Tuning a nanobody against a bacterial carrier domain

A glutamate on one of the target's helices meets two nanobody loops at once, taking a hydrogen bond from one and a salt bridge from the other. The target is a bacterial carrier domain-containing protein, or possibly one domain of it. Every structure and outcome here is computed, and none has been confirmed by experiment.

Target sequence: MHDKLVLLFADELDVDPATLNDASSPDTVDSWDSLAAMRLVAAIETVFSVSLSARDVMRMRTIGIAREVLQAKGADI

Starting nanobody: QLQLVESGGGLVQAGGSMRLSCAASRNFDNYVVGWHRQAPGKQRELVAKIYGRVTNYADSVKGRFTISRDNTKNTVYLQMNSLKVEDTAVYYCAAIYKDTGEQYWGQGTQVTVSS

Numbering runs sequentially along each chain, without an antibody scheme. The glutamate is E12, and its partners are Y51 in the binder's CDR2 loop and K98 in CDR3. CDR2 also covers target K4, L7, L8 and D11, while CDR1 rests on target T46 and V47. Each variant is made from the best design so far and compared with it, and its replacements carry forward only if it takes the lead.

1. Are V to Q at position 32 and I to N at position 96 positive, negative or null for predicted affinity? Result: Negative, most likely. Binder V32 in CDR1 lies against target T46 and V47, and I96 in CDR3 also meets T46. The variant cannot be placed reliably, perhaps because polar amides cover this partly nonpolar patch poorly.

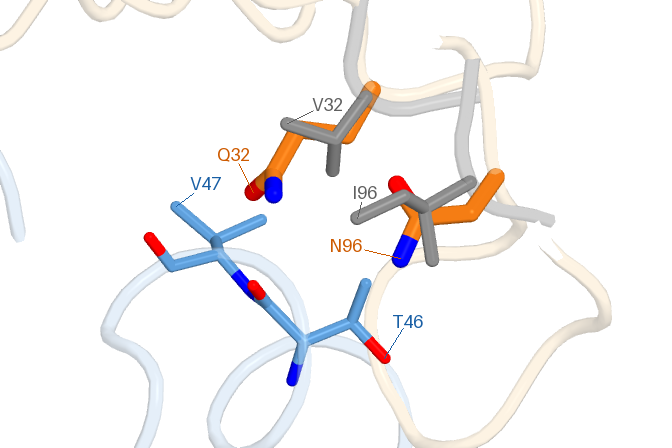
V to Q at position 32 and I to N at position 96 are overlaid on the earlier pose, with old side chains gray, new ones orange, and target T46 and V47 blue. Dashes in these pictures mark polar contacts in a single prediction; only those that persist from model to model count as bonds in the text.

2. Does pairing Y to S at position 51 with R to N at position 53 help, hurt or do neither? Result: It is predicted to hurt. In CDR2, Y51 touches target L8 and V47 and hydrogen-bonds to E12, while R53 forms a salt bridge with target D11. The shorter replacements probably cannot span those distances, though their pose is uncertain.

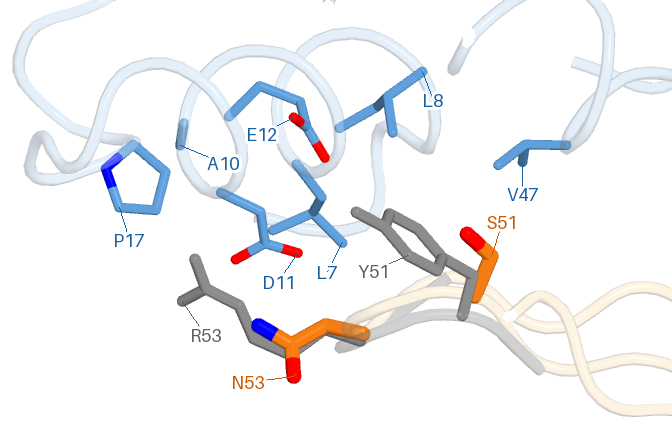
Y to S at position 51 and R to N at position 53 appear on the earlier pose near target L8, D11, E12 and V47.

3. Does D to F at position 99 improve binding? Result: Yes, predicted binding improves greatly. The CDR3 aspartate only grazes target A42, whereas phenylalanine settles against both R39 and A42. An aromatic ring can lie along an arginine and cover an alanine's methyl group, which plausibly explains the gain. Binder Y51 also trades target L8 for A43, and binder K98 picks up A42. This becomes the best design so far.

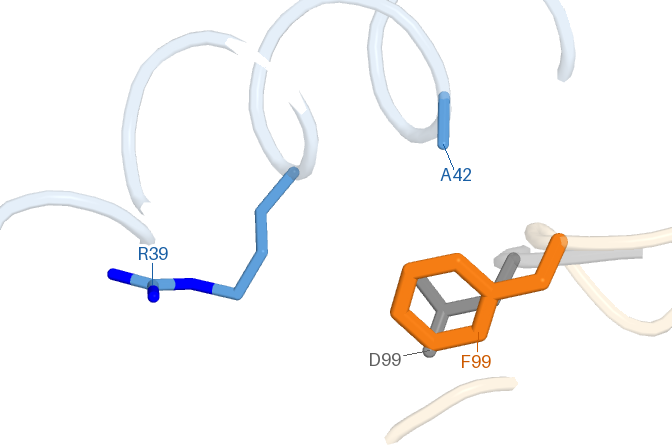
D to F at position 99 is shown with target R39 and A42.

4. What is the expected outcome of T to E at position 55? Result: Likely comparable to the best design so far. Both residues merely brush target K4 from CDR2, and the added negative charge forms no salt bridge with that lysine. Threonine stays.

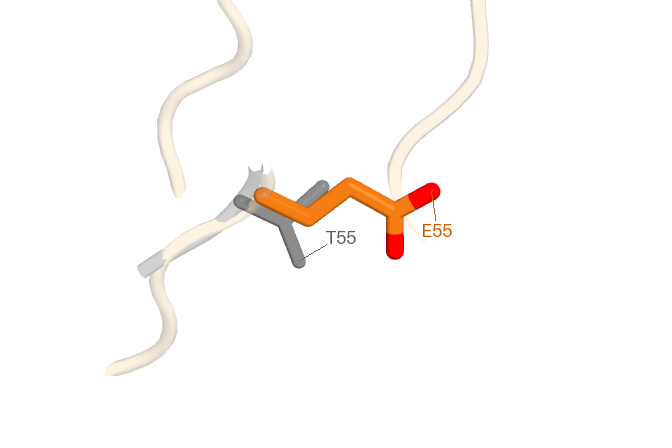
T to E at position 55 is shown with no target residue close enough to draw.

5. Is K to Y at position 49 beneficial, detrimental or neutral? Result: Strongly detrimental, by prediction. The CDR2 lysine donates a hydrogen bond to the backbone of target V47. With tyrosine, no dependable pose emerges, suggesting that a rigid ring cannot stand in for the flexible, amine-tipped chain.

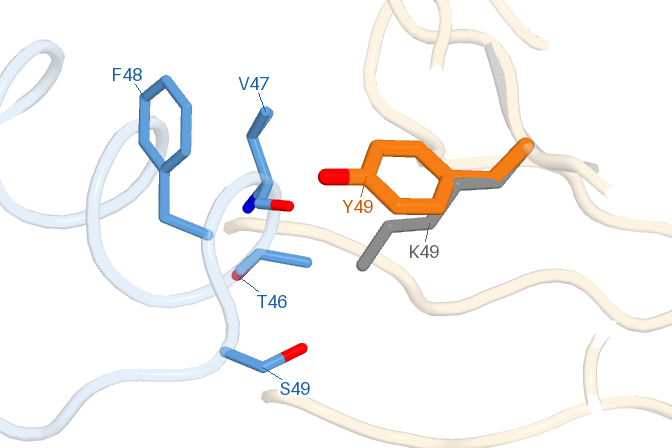
K to Y at position 49 is laid onto the earlier pose beside target T46, V47, F48 and S49.

6. Is binding tighter or looser after T to D at position 55 and K to Q at position 98? Result: Much looser, as modelled. The pose becomes uncertain, and glutamine lacks the charge that pairs binder K98 with target E12. Since position 55 tolerates an acid in variant 4, the lysine's loss is the likelier cause, though it is not isolated here.

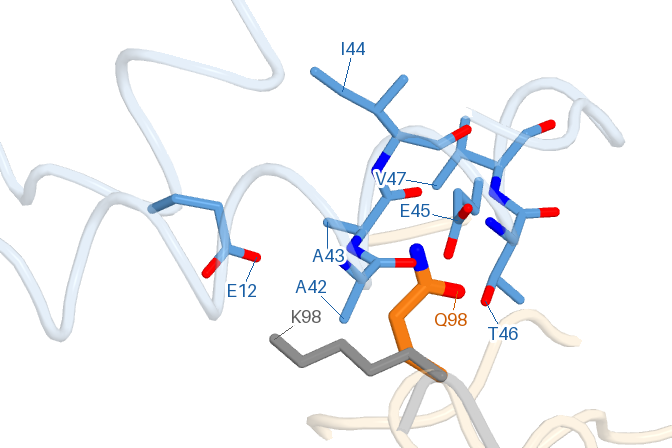
K to Q at position 98 sits on the earlier pose among target E12, A42, A43 and T46.

7. Is V to D at position 54 positive, negative or null for predicted affinity? Result: Strongly negative, most likely. This CDR2 valine nestles against target K4, L7 and L8, and the variant has no trustworthy pose. Burying a carboxylate beside leucines probably costs more than the nearby lysine can repay.

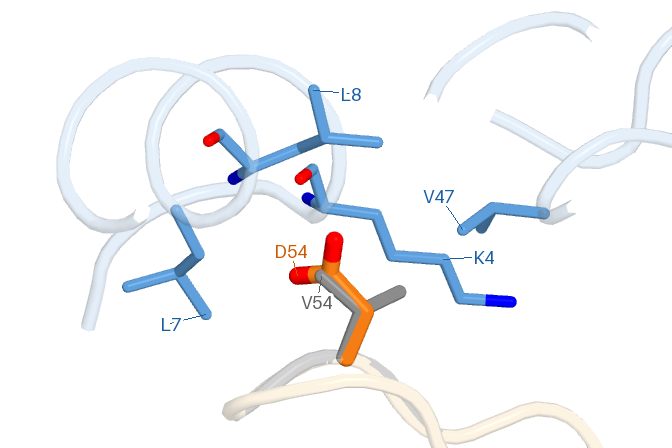
V to D at position 54 is overlaid on the earlier pose with target K4, L7, L8 and V47.

8. Do G to H at position 52 and V to Y at position 54 help, hurt or do neither? Result: They are expected to hurt badly. Binder G52 skims target D11, close to where V54 meets the target's leucines. Both replacements add bulk and may crowd CDR2 off the helix, but there is no reliable pose to confirm it.

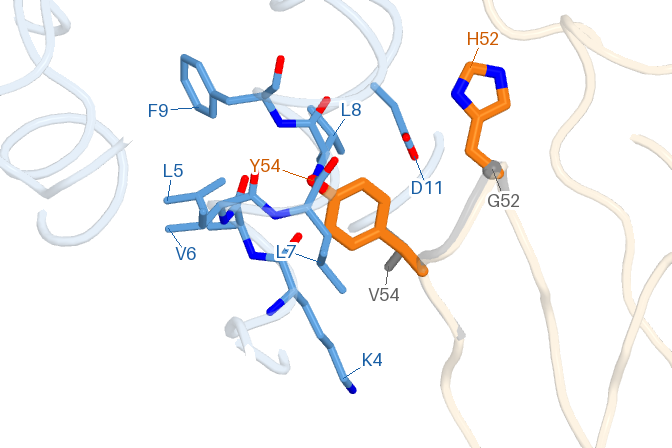
G to H at position 52 and V to Y at position 54 appear on the earlier pose by target K4, L7, L8 and D11.

9. Does binding improve with R to Y at position 53 and V to L at position 54? Result: No, predicted binding declines. Binder Y53 finds no lasting contact, giving up arginine's hold on target D11 and P17. Binder L54 keeps target K4 and L7 but misses L8, and binder Y51 and K98 lose some packing too. Either the missing charge or leucine's different branching could be responsible.

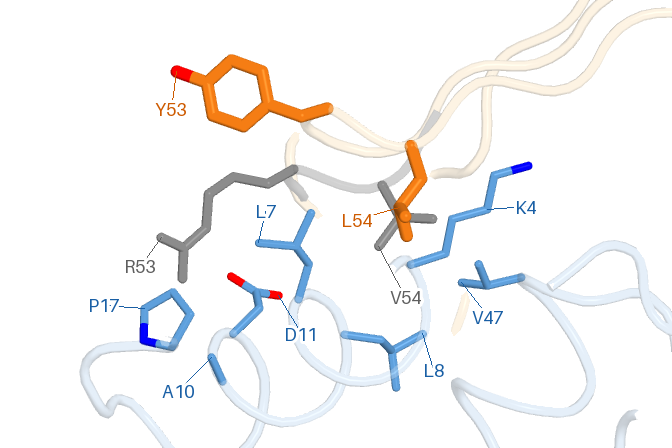
R to Y at position 53 and V to L at position 54 are shown with target K4, L7, L8, D11 and P17.

10. What should we expect from Y to V at position 51 and K to R at position 98? Result: Predicted binding is severely impaired. Both binder partners of target E12 change together, and the complex is no longer well defined. Valine cannot supply tyrosine's hydrogen bond, while arginine keeps the charge in a different shape. Their effects cannot be separated.

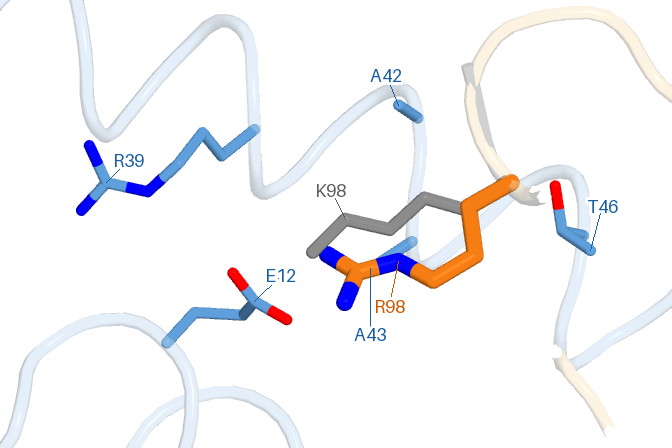
K to R at position 98 is laid onto the earlier pose near target E12, R39, A42, A43 and T46.

11. Is F to I at position 28 with V to I at position 54 beneficial, detrimental or neutral? Result: Beneficial, by prediction. Binder I54 retains target K4, L7 and L8 and extends to V47, while binder Y51 shifts its packing toward target L8 and D11. Position 28 in CDR1 has no stable target contact either way. The added nonpolar contact may help, but so might an indirect effect of position 28. Both replacements carry forward.

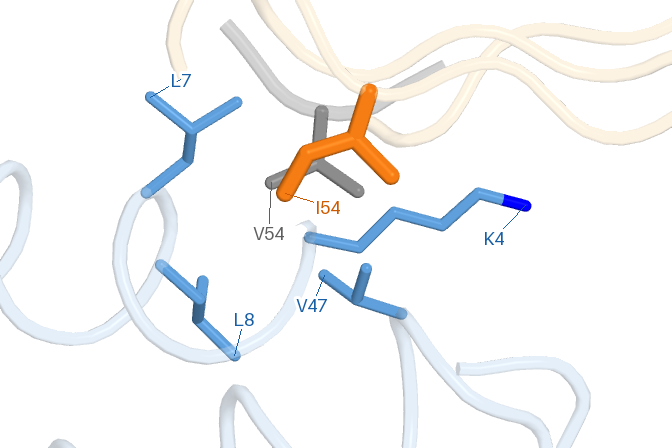
V to I at position 54 is shown with target K4, L7, L8 and V47.

12. Tighter or looser after K to N at position 98? Result: Much looser, as computed. In the best design so far, this lysine forms salt bridges with target D11 and E12. Asparagine still lies against target A43 and T46, even adding a hydrogen bond to T46, but the salt bridges vanish and binder Y51 loses target L8 and D11. This single replacement points to the value of the positive charge.

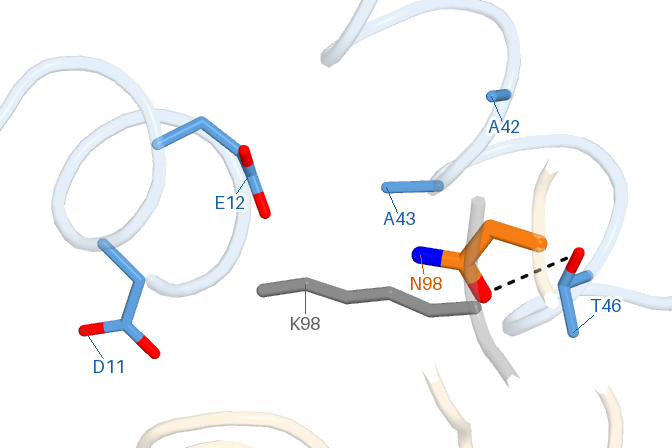
K to N at position 98 is shown with target D11, E12, A42, A43 and T46.

13. Are R to F at position 53 and F to P at position 99 positive, negative or null for predicted affinity? Result: Strongly negative, most likely. Binder F53 loses arginine's contact with target L7. Binder P99 only grazes target A42, where phenylalanine leans on E12 and R39, and binder Y51 loses its hydrogen bond to E12. Proline may also distort CDR3.

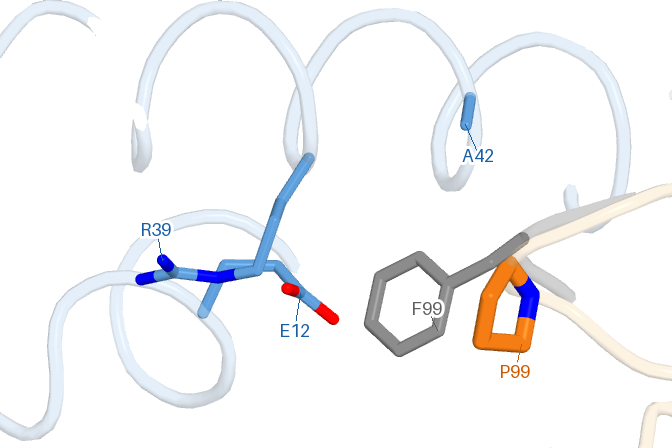
F to P at position 99 is shown with target E12, R39 and A42.

14. Do I to V at position 54 and T to I at position 55 help, hurt or do neither? Result: They are predicted to hurt greatly. Binder I54 reaches target V47, and the backbone of binder T55 hydrogen-bonds to target K4. Valine serves well in earlier designs, so suspicion falls on I55 or the combination. With no credible pose, the contacts leave the drop unexplained.

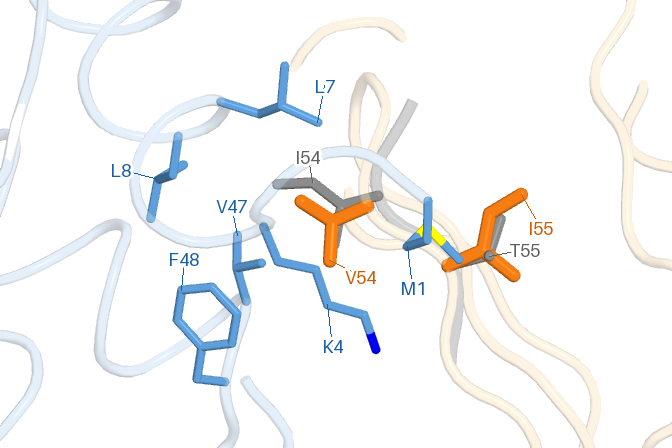
I to V at position 54 and T to I at position 55 sit on the earlier pose near target K4, L7, L8 and V47.

15. Do K to E at position 49 and F to W at position 99 improve binding? Result: No, modelled binding declines sharply. Binder K49 hydrogen-bonds to target S49 and the V47 backbone, and glutamate cannot act as the same donor. Tryptophan may also be too large beside target E12 and R39. The pose is too uncertain to tell.

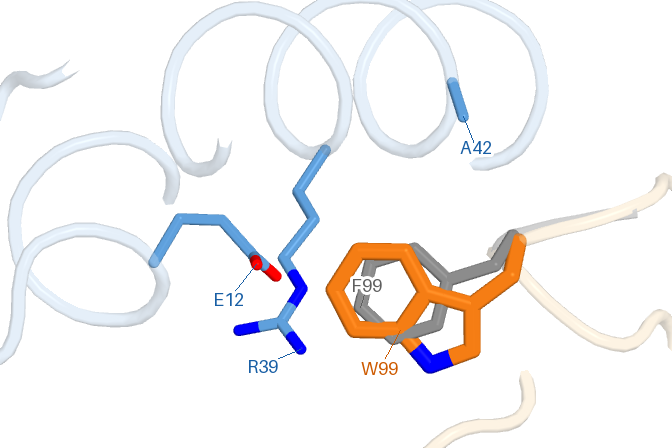
F to W at position 99 is overlaid on the earlier pose with target E12, R39 and A42.

16. What is the expected outcome of I to T at position 54? Result: Likely much impaired relative to the best design so far. Threonine branches like isoleucine but brings a hydroxyl toward target L7, L8 and V47, and no convincing pose is found. As with aspartate, polarity seems unwelcome here.

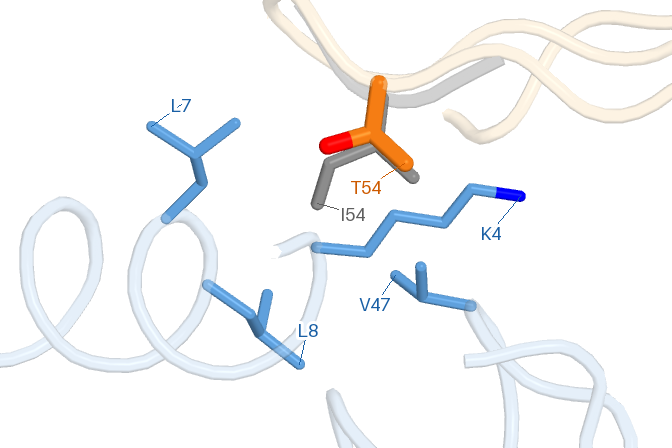
I to T at position 54 appears on the earlier pose among target K4, L7, L8 and V47.

17. Is T to E at position 55 with N to Y at position 56 beneficial, detrimental or neutral? Result: Detrimental, as modelled. Binder E55 preserves the backbone hydrogen bond to target K4. Next along CDR2, tyrosine rests against target D76 without asparagine's hydrogen bonds to it, and binder I54 loses target L7. The ring apparently offers too little in exchange.

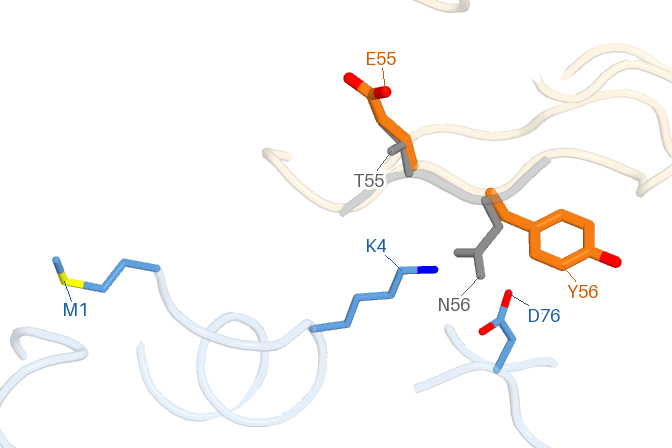
T to E at position 55 and N to Y at position 56 are shown with target M1, K4 and D76.

18. Tighter or looser after I to V at position 54 and N to I at position 56? Result: Tighter, by prediction. Binder I56 also gives up the hydrogen bonds to target D76, but it tucks against target K4, V47 and F48. Binder V54 releases V47 while keeping target K4, L7 and L8, and binder R53 regains a backbone hydrogen bond to target D11. The two replacements may share the nonpolar surface more effectively, and both are kept.

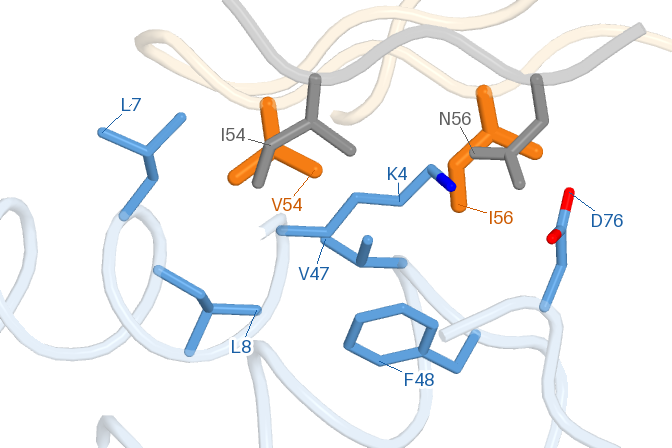
I to V at position 54 and N to I at position 56 are shown with target K4, L7, L8, V47, F48 and D76.

Variant 18 is the best design overall, with a confidently modelled interface and far better predicted binding than the start. Its net replacements are F to I at position 28, N to I at position 56 and D to F at position 99.

Final nanobody: QLQLVESGGGLVQAGGSMRLSCAASRNIDNYVVGWHRQAPGKQRELVAKIYGRVTIYADSVKGRFTISRDNTKNTVYLQMNSLKVEDTAVYYCAAIYKFTGEQYWGQGTQVTVSS

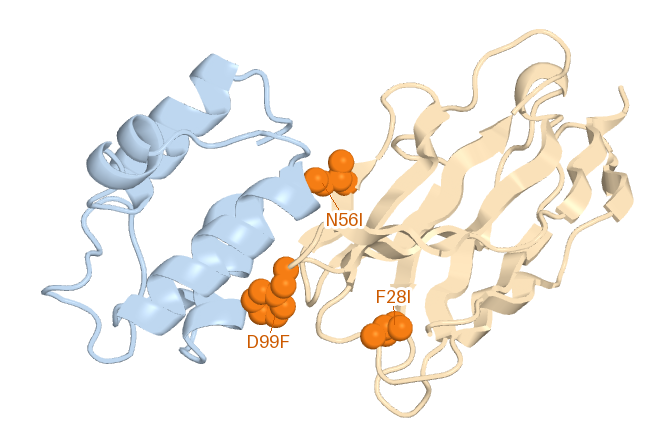
The whole final complex shows the target in pale blue and the binder in pale orange, with side chains that differ from the start as orange spheres.

So what does this target want? Around its acidic D11 and E12, the predictions favor positive charges and hydrogen-bond donors: binder K98, R53 and Y51. The case is clearest for K98, since the other two change only in pairs. They also favor binder K49 as a donor to the target's V47 backbone, and phenylalanine at position 99 against target R39 and A42.

Across target L7, L8, V47 and F48, the predictions favor compact, branched nonpolar side chains: valine or isoleucine at binder position 54, with V54 plus I56 the best pairing tried. Binder V32 and I96 give similar cover to target T46.

The replacements to avoid, on this computed evidence, are those that make position 54 polar, take the charge from position 98 or remove the lysine at position 49. Paired replacements also caution against large rings at positions 52 and 54, aromatics at position 53, and polar amides at positions 32 and 96.